Researcher: The target is a DUF1652 domain-containing protein from an unclassified Pseudomonas, possibly just one domain of it. The site is mostly helical, with some adjoining loops.

The target sequence is MFLSALELRNIIESSFLPKRCQCTLSPDLSMTVKVFADGETDQIDLLKTGIDAQQLNGCREINELIATLRSDLQNHYTEPGNTQGMRKAL

The starting minibinder is NKKKKTKTIEELVKQFEENAKNLPELTKQLKKLGFSPEQIKSIVKAYIKFLESIFKEIEDLYKENGKDGKKLKKLKKKLKKLKKKLKQ

Here is the predicted structure of the unmutated complex.
């Protein structure tokens, strides 16, 4: 693995500040990233699972992951679920 | 932590040079995505730590093989320059 588990977690979690972010890395090098909604809530704005940390072999690969997570967060923000019947034609 | 290095010094130097060369582009990508200067500094700091780890691996191989340190000194200067730029 390119970076230590601690270093990778620090990069990813700091990438979303001030939003709370939890990054966990399993023994099989599968990574999960949770980005929480603003405020005092456990609501999750982004949940990304099954990230293969073994593929993070260079600065470019990590940069692309960060970019992907940011983009996914934006997409999840625009589609937070059908809580008020706001599901329009997608 | 087993030592499973079959990489040559040439391969490691190429890795160092390629990642170092890419840093300006990667920084530009982060700016385009709206990351703050403080966030970008933290991320680039981690990338420079990666370069340090490659450098140490090259340094170890030079010591192990008793080779001329001219290339190693050149890489060390480049790493120092990147660290100085990060502080600004």
């Amino acid at each position: 693995m390119f970076l230590s588990a601690l270093e990778l977690r620090n990069i990813i979690e700091s990438s979303f500040l001030p939003k709370r972010c939890q990054c966990t890395l399993s023994p099989d090098l599968s990574m999960t990233v949770k980005v929480f909604a603003d405020g005092e809530t456990d609501q999750i704005d982004l949940l990304k699972t099954g990230i293969d940390a073994q593929q993070l072999n260079g600065c470019r690969e990590i940069n692309e992951l960060i970019a992907t997570l940011r983009s996914d967060l934006q997409n999840h923000y625009t589609e937070p679920g059908n809580t008020q019947g706001m599901r329009k034609a997608l | 932590n087993k030592k499973k290095k079959t990489k040559t010094i040439e391969e490691l130097v190429k890795q160092f040079e390629e990642n170092a060369k890419n840093l300006p582009e990667l920084t530009k990508q982060l700016k385009k995505l709206g990351f703050s200067p403080e966030q970008i500094k933290s991320i680039v700091k981690a990338y420079i730590k990666f370069l340090e780890s490659i450098f140490k691996e090259i340094e170890d191989l030079y010591k192990e093989n008793g080779k001329d340190g001219k290339k190693l000194k050149k890489l060390k200067k480049k790493l120092k320059k990147l660290k100085k730029k990060l502080k600004q």

Modeller: Every structure and outcome here is computed, with no affinity measured. Each trial mutates the binder and is compared with the parent sequence, the best design so far.

Researcher: The first trial combines F35I and K49R. The binder's loop residue Phe35 rests on target Ser15, Ile66 and Arg70, while Lys49 in helix 2 grazes target Glu7. Does this weaken the interaction?

Modeller: Yes, the predicted interaction is far weaker, with no reliable pose. Arginine keeps the charge, so isoleucine's branching near the backbone is a plausible culprit, though neither mutation is isolated.

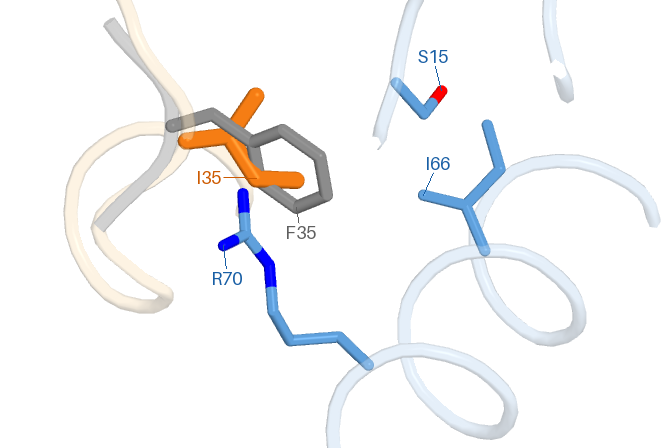
F35I overlaid on the parent's pose by target Ser15, Ile66 and Arg70, with the old side chain gray, the new one orange and target residues blue. Here and below, any dashes link polar atoms that lie close in one sampled model; a bond that most other predictions lack is treated as absent in the text.

Researcher: Next come F35L, F50M and S53G. In helix 2, Phe50 lies against target Phe2 and Cys59, and Ser53 has no lasting contact. Do they hurt binding?

Modeller: No, they help predicted binding, and this becomes the parent sequence. Leu35 keeps target Ser15 and Arg70, Met50 adds target Leu3 and Gly58, and binder Ile43 gains target Ile11. Gly53 stays free. Flexible methionine may fit the surface better, but the three share the credit.

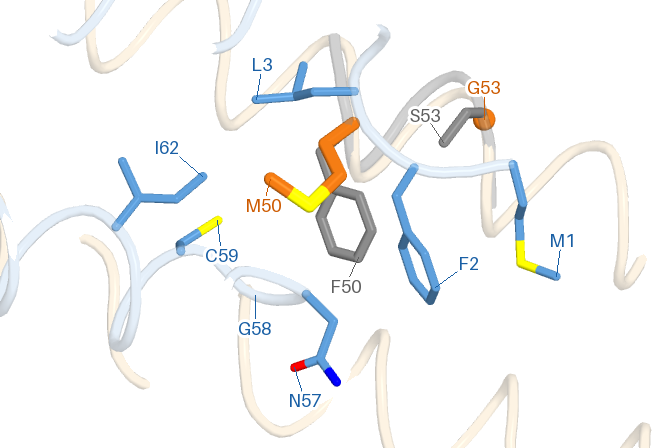
F50M and S53G near target Phe2, Leu3, Gly58 and Cys59.

Researcher: Now L26F with L35Q. Leu26, in helix 1, contacts target Cys59, Arg60 and Asn63, and Leu35 covers target Ser15 and Arg70. Does this variant bind less or more avidly?

Modeller: Far less avidly, by prediction, and no dependable pose emerges. The ring may crowd position 26, or polar glutamine may replace leucine's packing poorly.

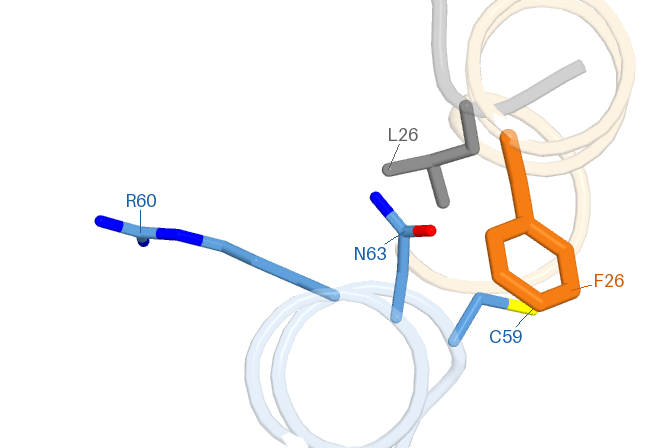
L26F beside target Cys59, Arg60 and Asn63.

Researcher: Take L33Q and E57L. Leu33, in helix 1, touches target Ala67 and hydrogen-bonds through its backbone to target Arg70. Glu57, in helix 2, has no steady partner. True or false: these cost some binding.

Modeller: False; predicted binding is about the same, and the parent sequence stays. Gln33 preserves both contacts, and Leu57 reaches target Phe2. A backbone bond needs no particular side chain, which may explain the tolerance.

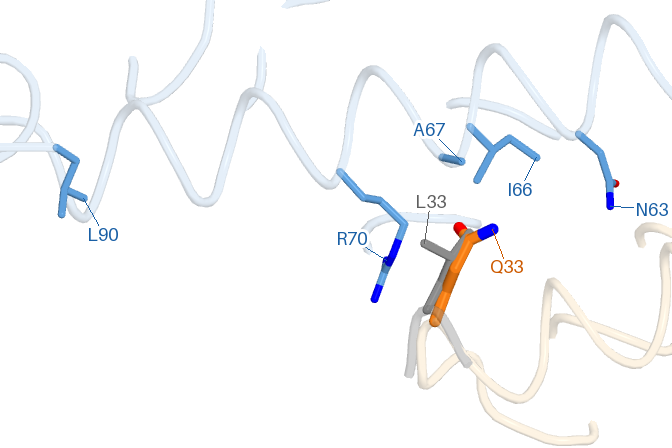
L33Q near target Ala67 and Arg70.

Researcher: Consider K32N and I43Y. Lys32, in helix 1, makes no regular contact, and Ile43, in helix 2, sits on target Ile11. Does affinity go up or down?

Modeller: Sharply down in the prediction, leaving no trustworthy pose. Tyrosine may be too bulky for this hydrophobic spot, although asparagine could also unsettle its helix.

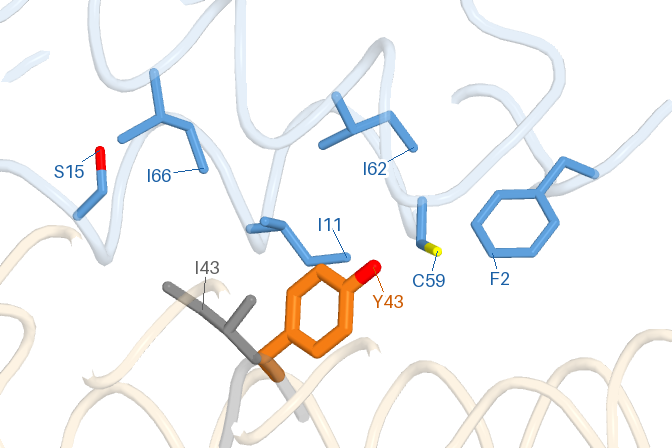
I43Y among target Ile11, Ser15, Ile62 and Ile66.

Researcher: L33A and L35Y alter the two leucines flanking target Arg70. How would you describe their impact?

Modeller: Strongly negative, as modelled. The binder adopts another pose, with Ala33 brushing target Leu17 and Tyr35 lacking a stable contact. Shrinking one side chain while enlarging its neighbour probably spoils the local fit.

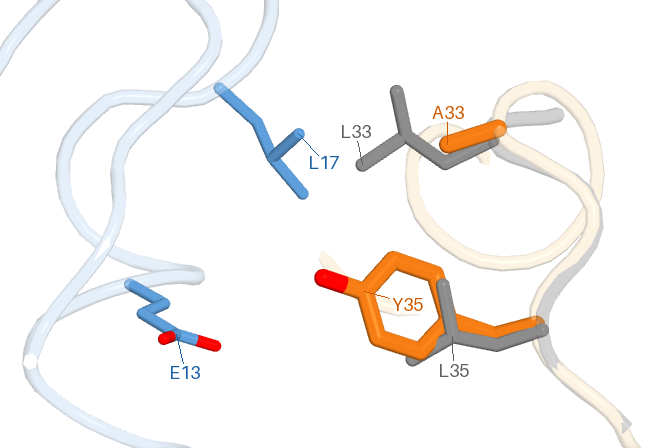
L33A and L35Y near target Glu13 and Leu17, with the parent overlaid on the variant's pose.

Researcher: Next are K32S, at that unengaged lysine, and Y47I. Tyr47, in helix 2, lies against target Cys59, Ile62 and Asn63, hydrogen-bonding to Asn63's side chain and backbone. Do they weaken the interaction?

Modeller: Yes, they are predicted to weaken it. Ser32 stays free, and Ile47 only skims target Ile11 and Cys59. Despite some new contacts elsewhere, binder Leu26 and Leu30 lose others. Isoleucine lacks tyrosine's reach and hydroxyl, which likely matters here.

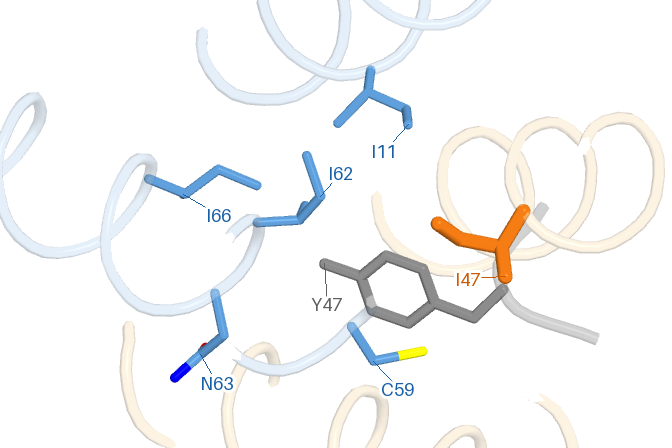
Y47I near target Ile11, Cys59, Ile62 and Asn63.

Researcher: What about L23F and L33M? Leu23, in helix 1, grazes target Cys59, and Leu33 meets target Ala67 and Arg70. Do they hurt binding?

Modeller: Yes, predicted binding suffers badly, with no credible pose. Since position 33 has accepted the similarly sized glutamine, I suspect the ring at 23 disturbs the binder's packing, but contacts cannot settle it.

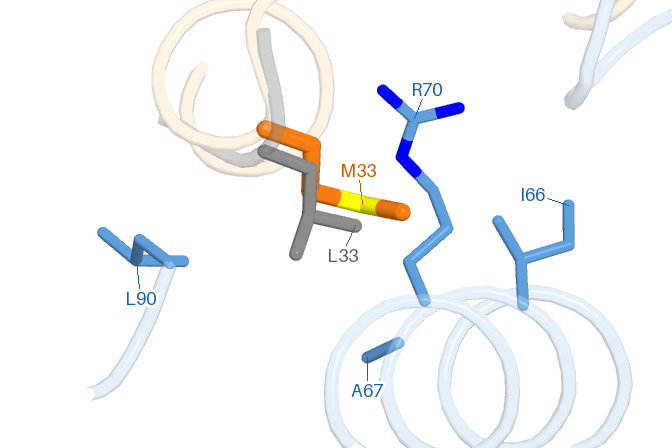
L33M overlaid on the parent's pose by target Ala67 and Arg70.

Researcher: Now L26D, K32Q and K49P. Leu26 spans target Cys59, Arg60 and Asn63, Lys32 is free, and Lys49 forms a salt bridge with target Glu7 in this parent sequence. Is binding less or more avid?

Modeller: Much less avid, computationally. Asp26 gains a salt bridge to target Arg60 but leaves Cys59, Pro49 loses target Glu7, and Gln32 stays free. Two hydrogen bonds to target Asn63 also vanish. Lost hydrophobic packing and a helix-breaking proline could both contribute.

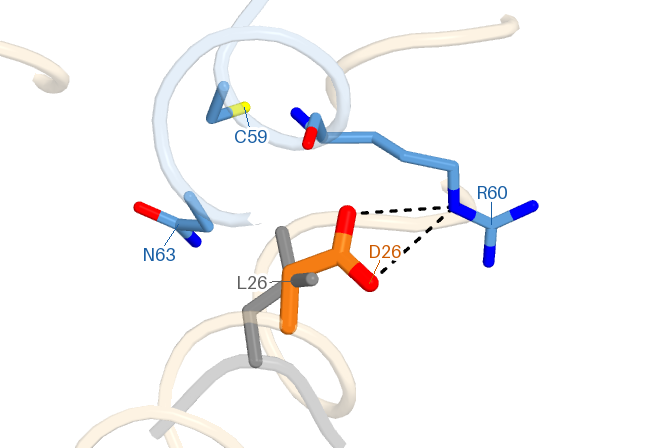
L26D beside target Cys59, Arg60 and Asn63.

Researcher: K32M again changes the free lysine, and A46F replaces a helix 2 alanine touching target Ile11. True or false: some binding is lost.

Modeller: False; binding is predicted to hold roughly steady, so the parent sequence is kept. Met32 finds no partner, while Phe46 reaches target Leu3, Glu7 and Ile11. There seems to be room for a ring, but extra contacts bring no clear benefit.

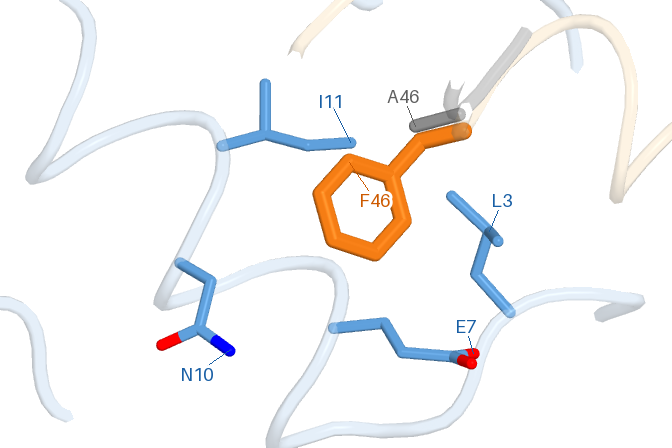
A46F near target Leu3, Glu7 and Ile11.

Researcher: Take Q29S, L33F and G34Q. Gln29, in helix 1, hydrogen-bonds to target Asn63, Leu33 meets target Ala67 and Arg70, and loop residue Gly34 brushes that arginine. Is affinity pushed up or down?

Modeller: Down, the prediction says. Ser29 loses the hydrogen bond, while Phe33 and Gln34 keep their predecessors' contacts. That bond, the ring's bulk or the loss of glycine's flexibility might be responsible.

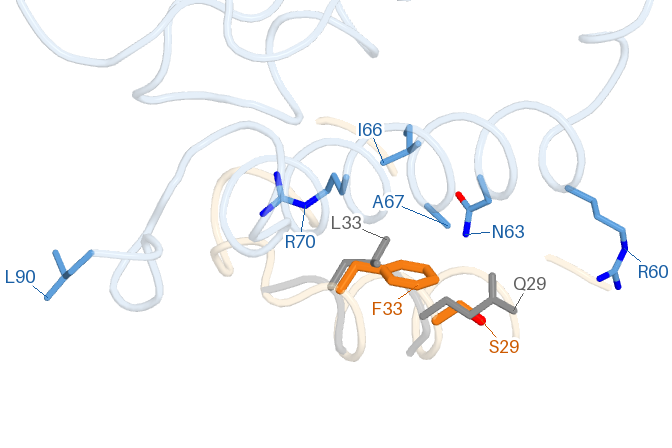
L33F and Q29S near target Asn63, Ala67 and Arg70.

Researcher: Now K32M comes with Q39Y. Gln39, in helix 2, hydrogen-bonds to the backbone of target Ser14 and Leu17. What is the impact?

Modeller: Very negative for predicted binding. Tyr39 rests on target Leu17 without those bonds, and two hydrogen bonds to target Asn63 disappear. Met32 remains free and was tolerated earlier, so losing glutamine's amide is the likelier cause.

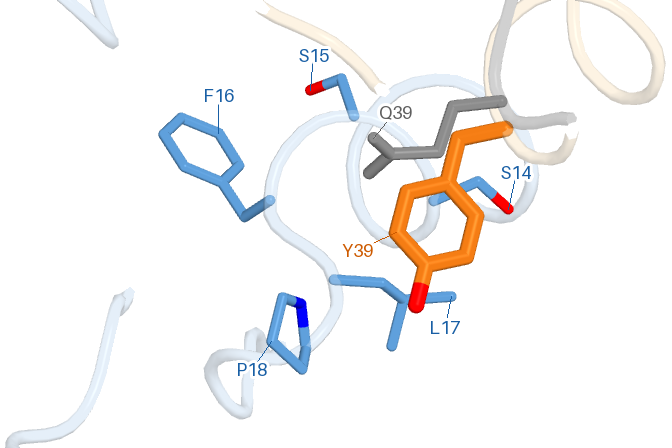
Q39Y beside target Ser14, Ser15 and Leu17.

Researcher: N22D and Q29N both lie in helix 1, where Asn22 hydrogen-bonds to target Arg60 and Gln29 to target Asn63. Do they weaken the interaction?

Modeller: No, the modelled interaction tightens, giving a new parent sequence. Asp22 forms a salt bridge with target Arg60, while Asn29 hardly reaches target Asn63. The charge pairing probably helps, though it is not isolated, and the hydrogen bond from position 29 appears dispensable.

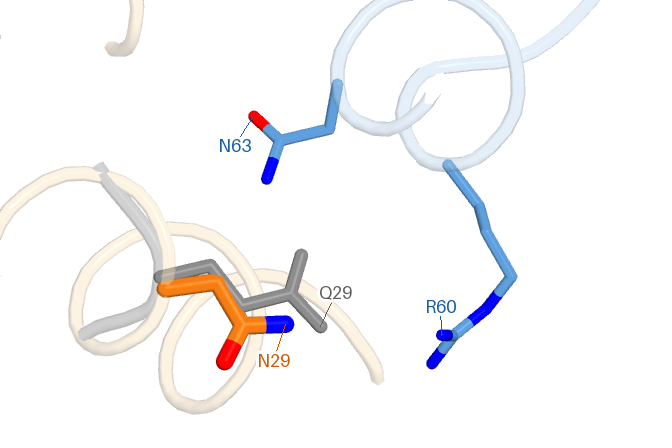
Q29N near target Arg60 and Asn63.

Researcher: Consider E25K, L26I and L30M, all in helix 1. Glu25 pairs with target Arg60, Leu26 contacts target Cys59, Arg60 and Asn63, and Leu30 touches target Asn63 and Ile66. Do they hurt binding?

Modeller: Yes, expected binding falls. Lys25 loses the salt bridge, Ile26 leaves target Arg60, Met30 scarcely meets target Asn63, and binder Tyr47 lets go of that asparagine. Charge repulsion and looser packing are both plausible.

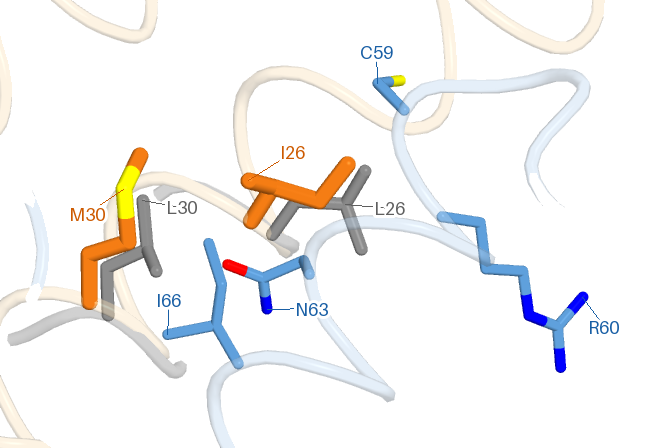
L26I and L30M near target Cys59, Arg60, Asn63 and Ile66.

Researcher: Next, L33Q with I54F. Leu33 lies on target Ala67 and Arg70, and Ile54, in helix 2, on target Phe2. Does the variant bind less or more avidly?

Modeller: Far less avidly, as computed, and in a different pose. Phe54 lands on target Cys59, Arg60 and Asn63, while Gln33 grazes target Leu17 and Pro18. L33Q was tolerated in an earlier background, which casts suspicion on the larger residue at 54.

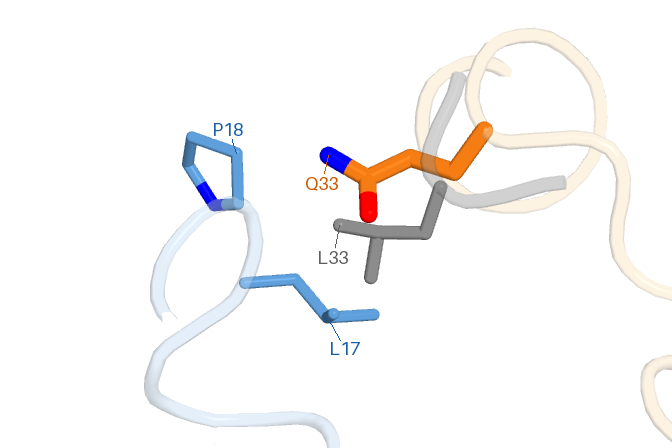
L33Q near target Leu17 and Pro18, with the parent overlaid on the variant's pose.

Researcher: Take T8R and S42F. Thr8, in helix 1, has no persistent contact, and Ser42, in helix 2, just brushes target Ser14. True or false: these cost some binding.

Modeller: False; predicted binding improves, and both are carried forward. Arg8 stays unengaged, while Phe42 covers target Asn10, Ile11 and Ser14. Burying more of that helix face is the likely gain, though an indirect effect of Arg8 remains possible.

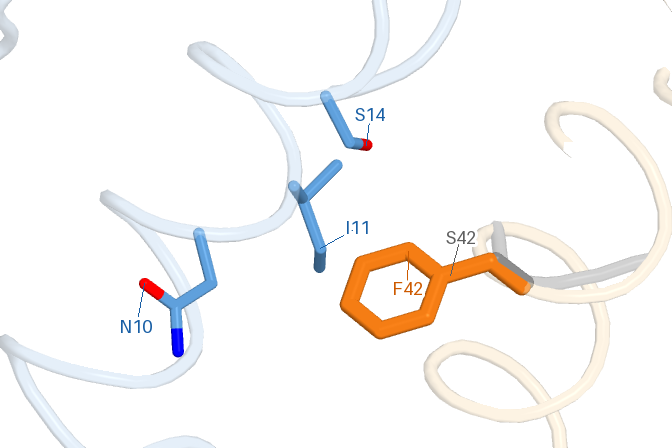
S42F beside target Asn10, Ile11 and Ser14.

Researcher: Which design is best overall?

Modeller: That last variant, carrying T8R, N22D, Q29N, F35L, S42F, F50M and S53G. Its predicted binding is far better than the starting design's, with a confidently modelled interface.

Its sequence is NKKKKTKRIEELVKQFEENAKDLPELTKNLKKLGLSPEQIKFIVKAYIKMLEGIFKEIEDLYKENGKDGKKLKKLKKKLKKLKKKLKQ

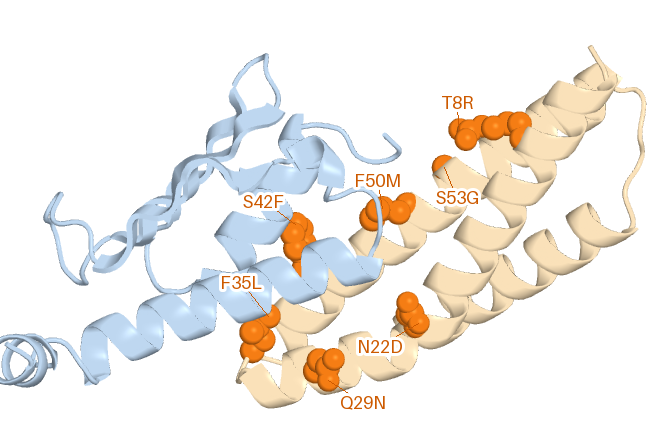
The final complex, with the target pale blue, the binder pale orange and side chains that differ from the start as orange spheres.

Researcher: What does this target want from a binder?

Modeller: The predictions favor acidic residues at binder positions 22 and 25 facing target Arg60, with Leu26, Leu30 and Tyr47 around target Asn63. They favor Gln39 bonding to the target backbone, Lys49 opposite target Glu7, and leucines at 33 and 35 by target Arg70. Hydrophobic cover comes from Phe42 and Ile43 on target Ile11, and Met50 and Ile54 near the target's N-terminus.

They disfavor new aromatic rings at 23, 26, 39, 43 and 54, lysine at 25, proline at 49, and isoleucine, glutamine or tyrosine at 35. Because every trial combines mutations, these single-position preferences remain inferences.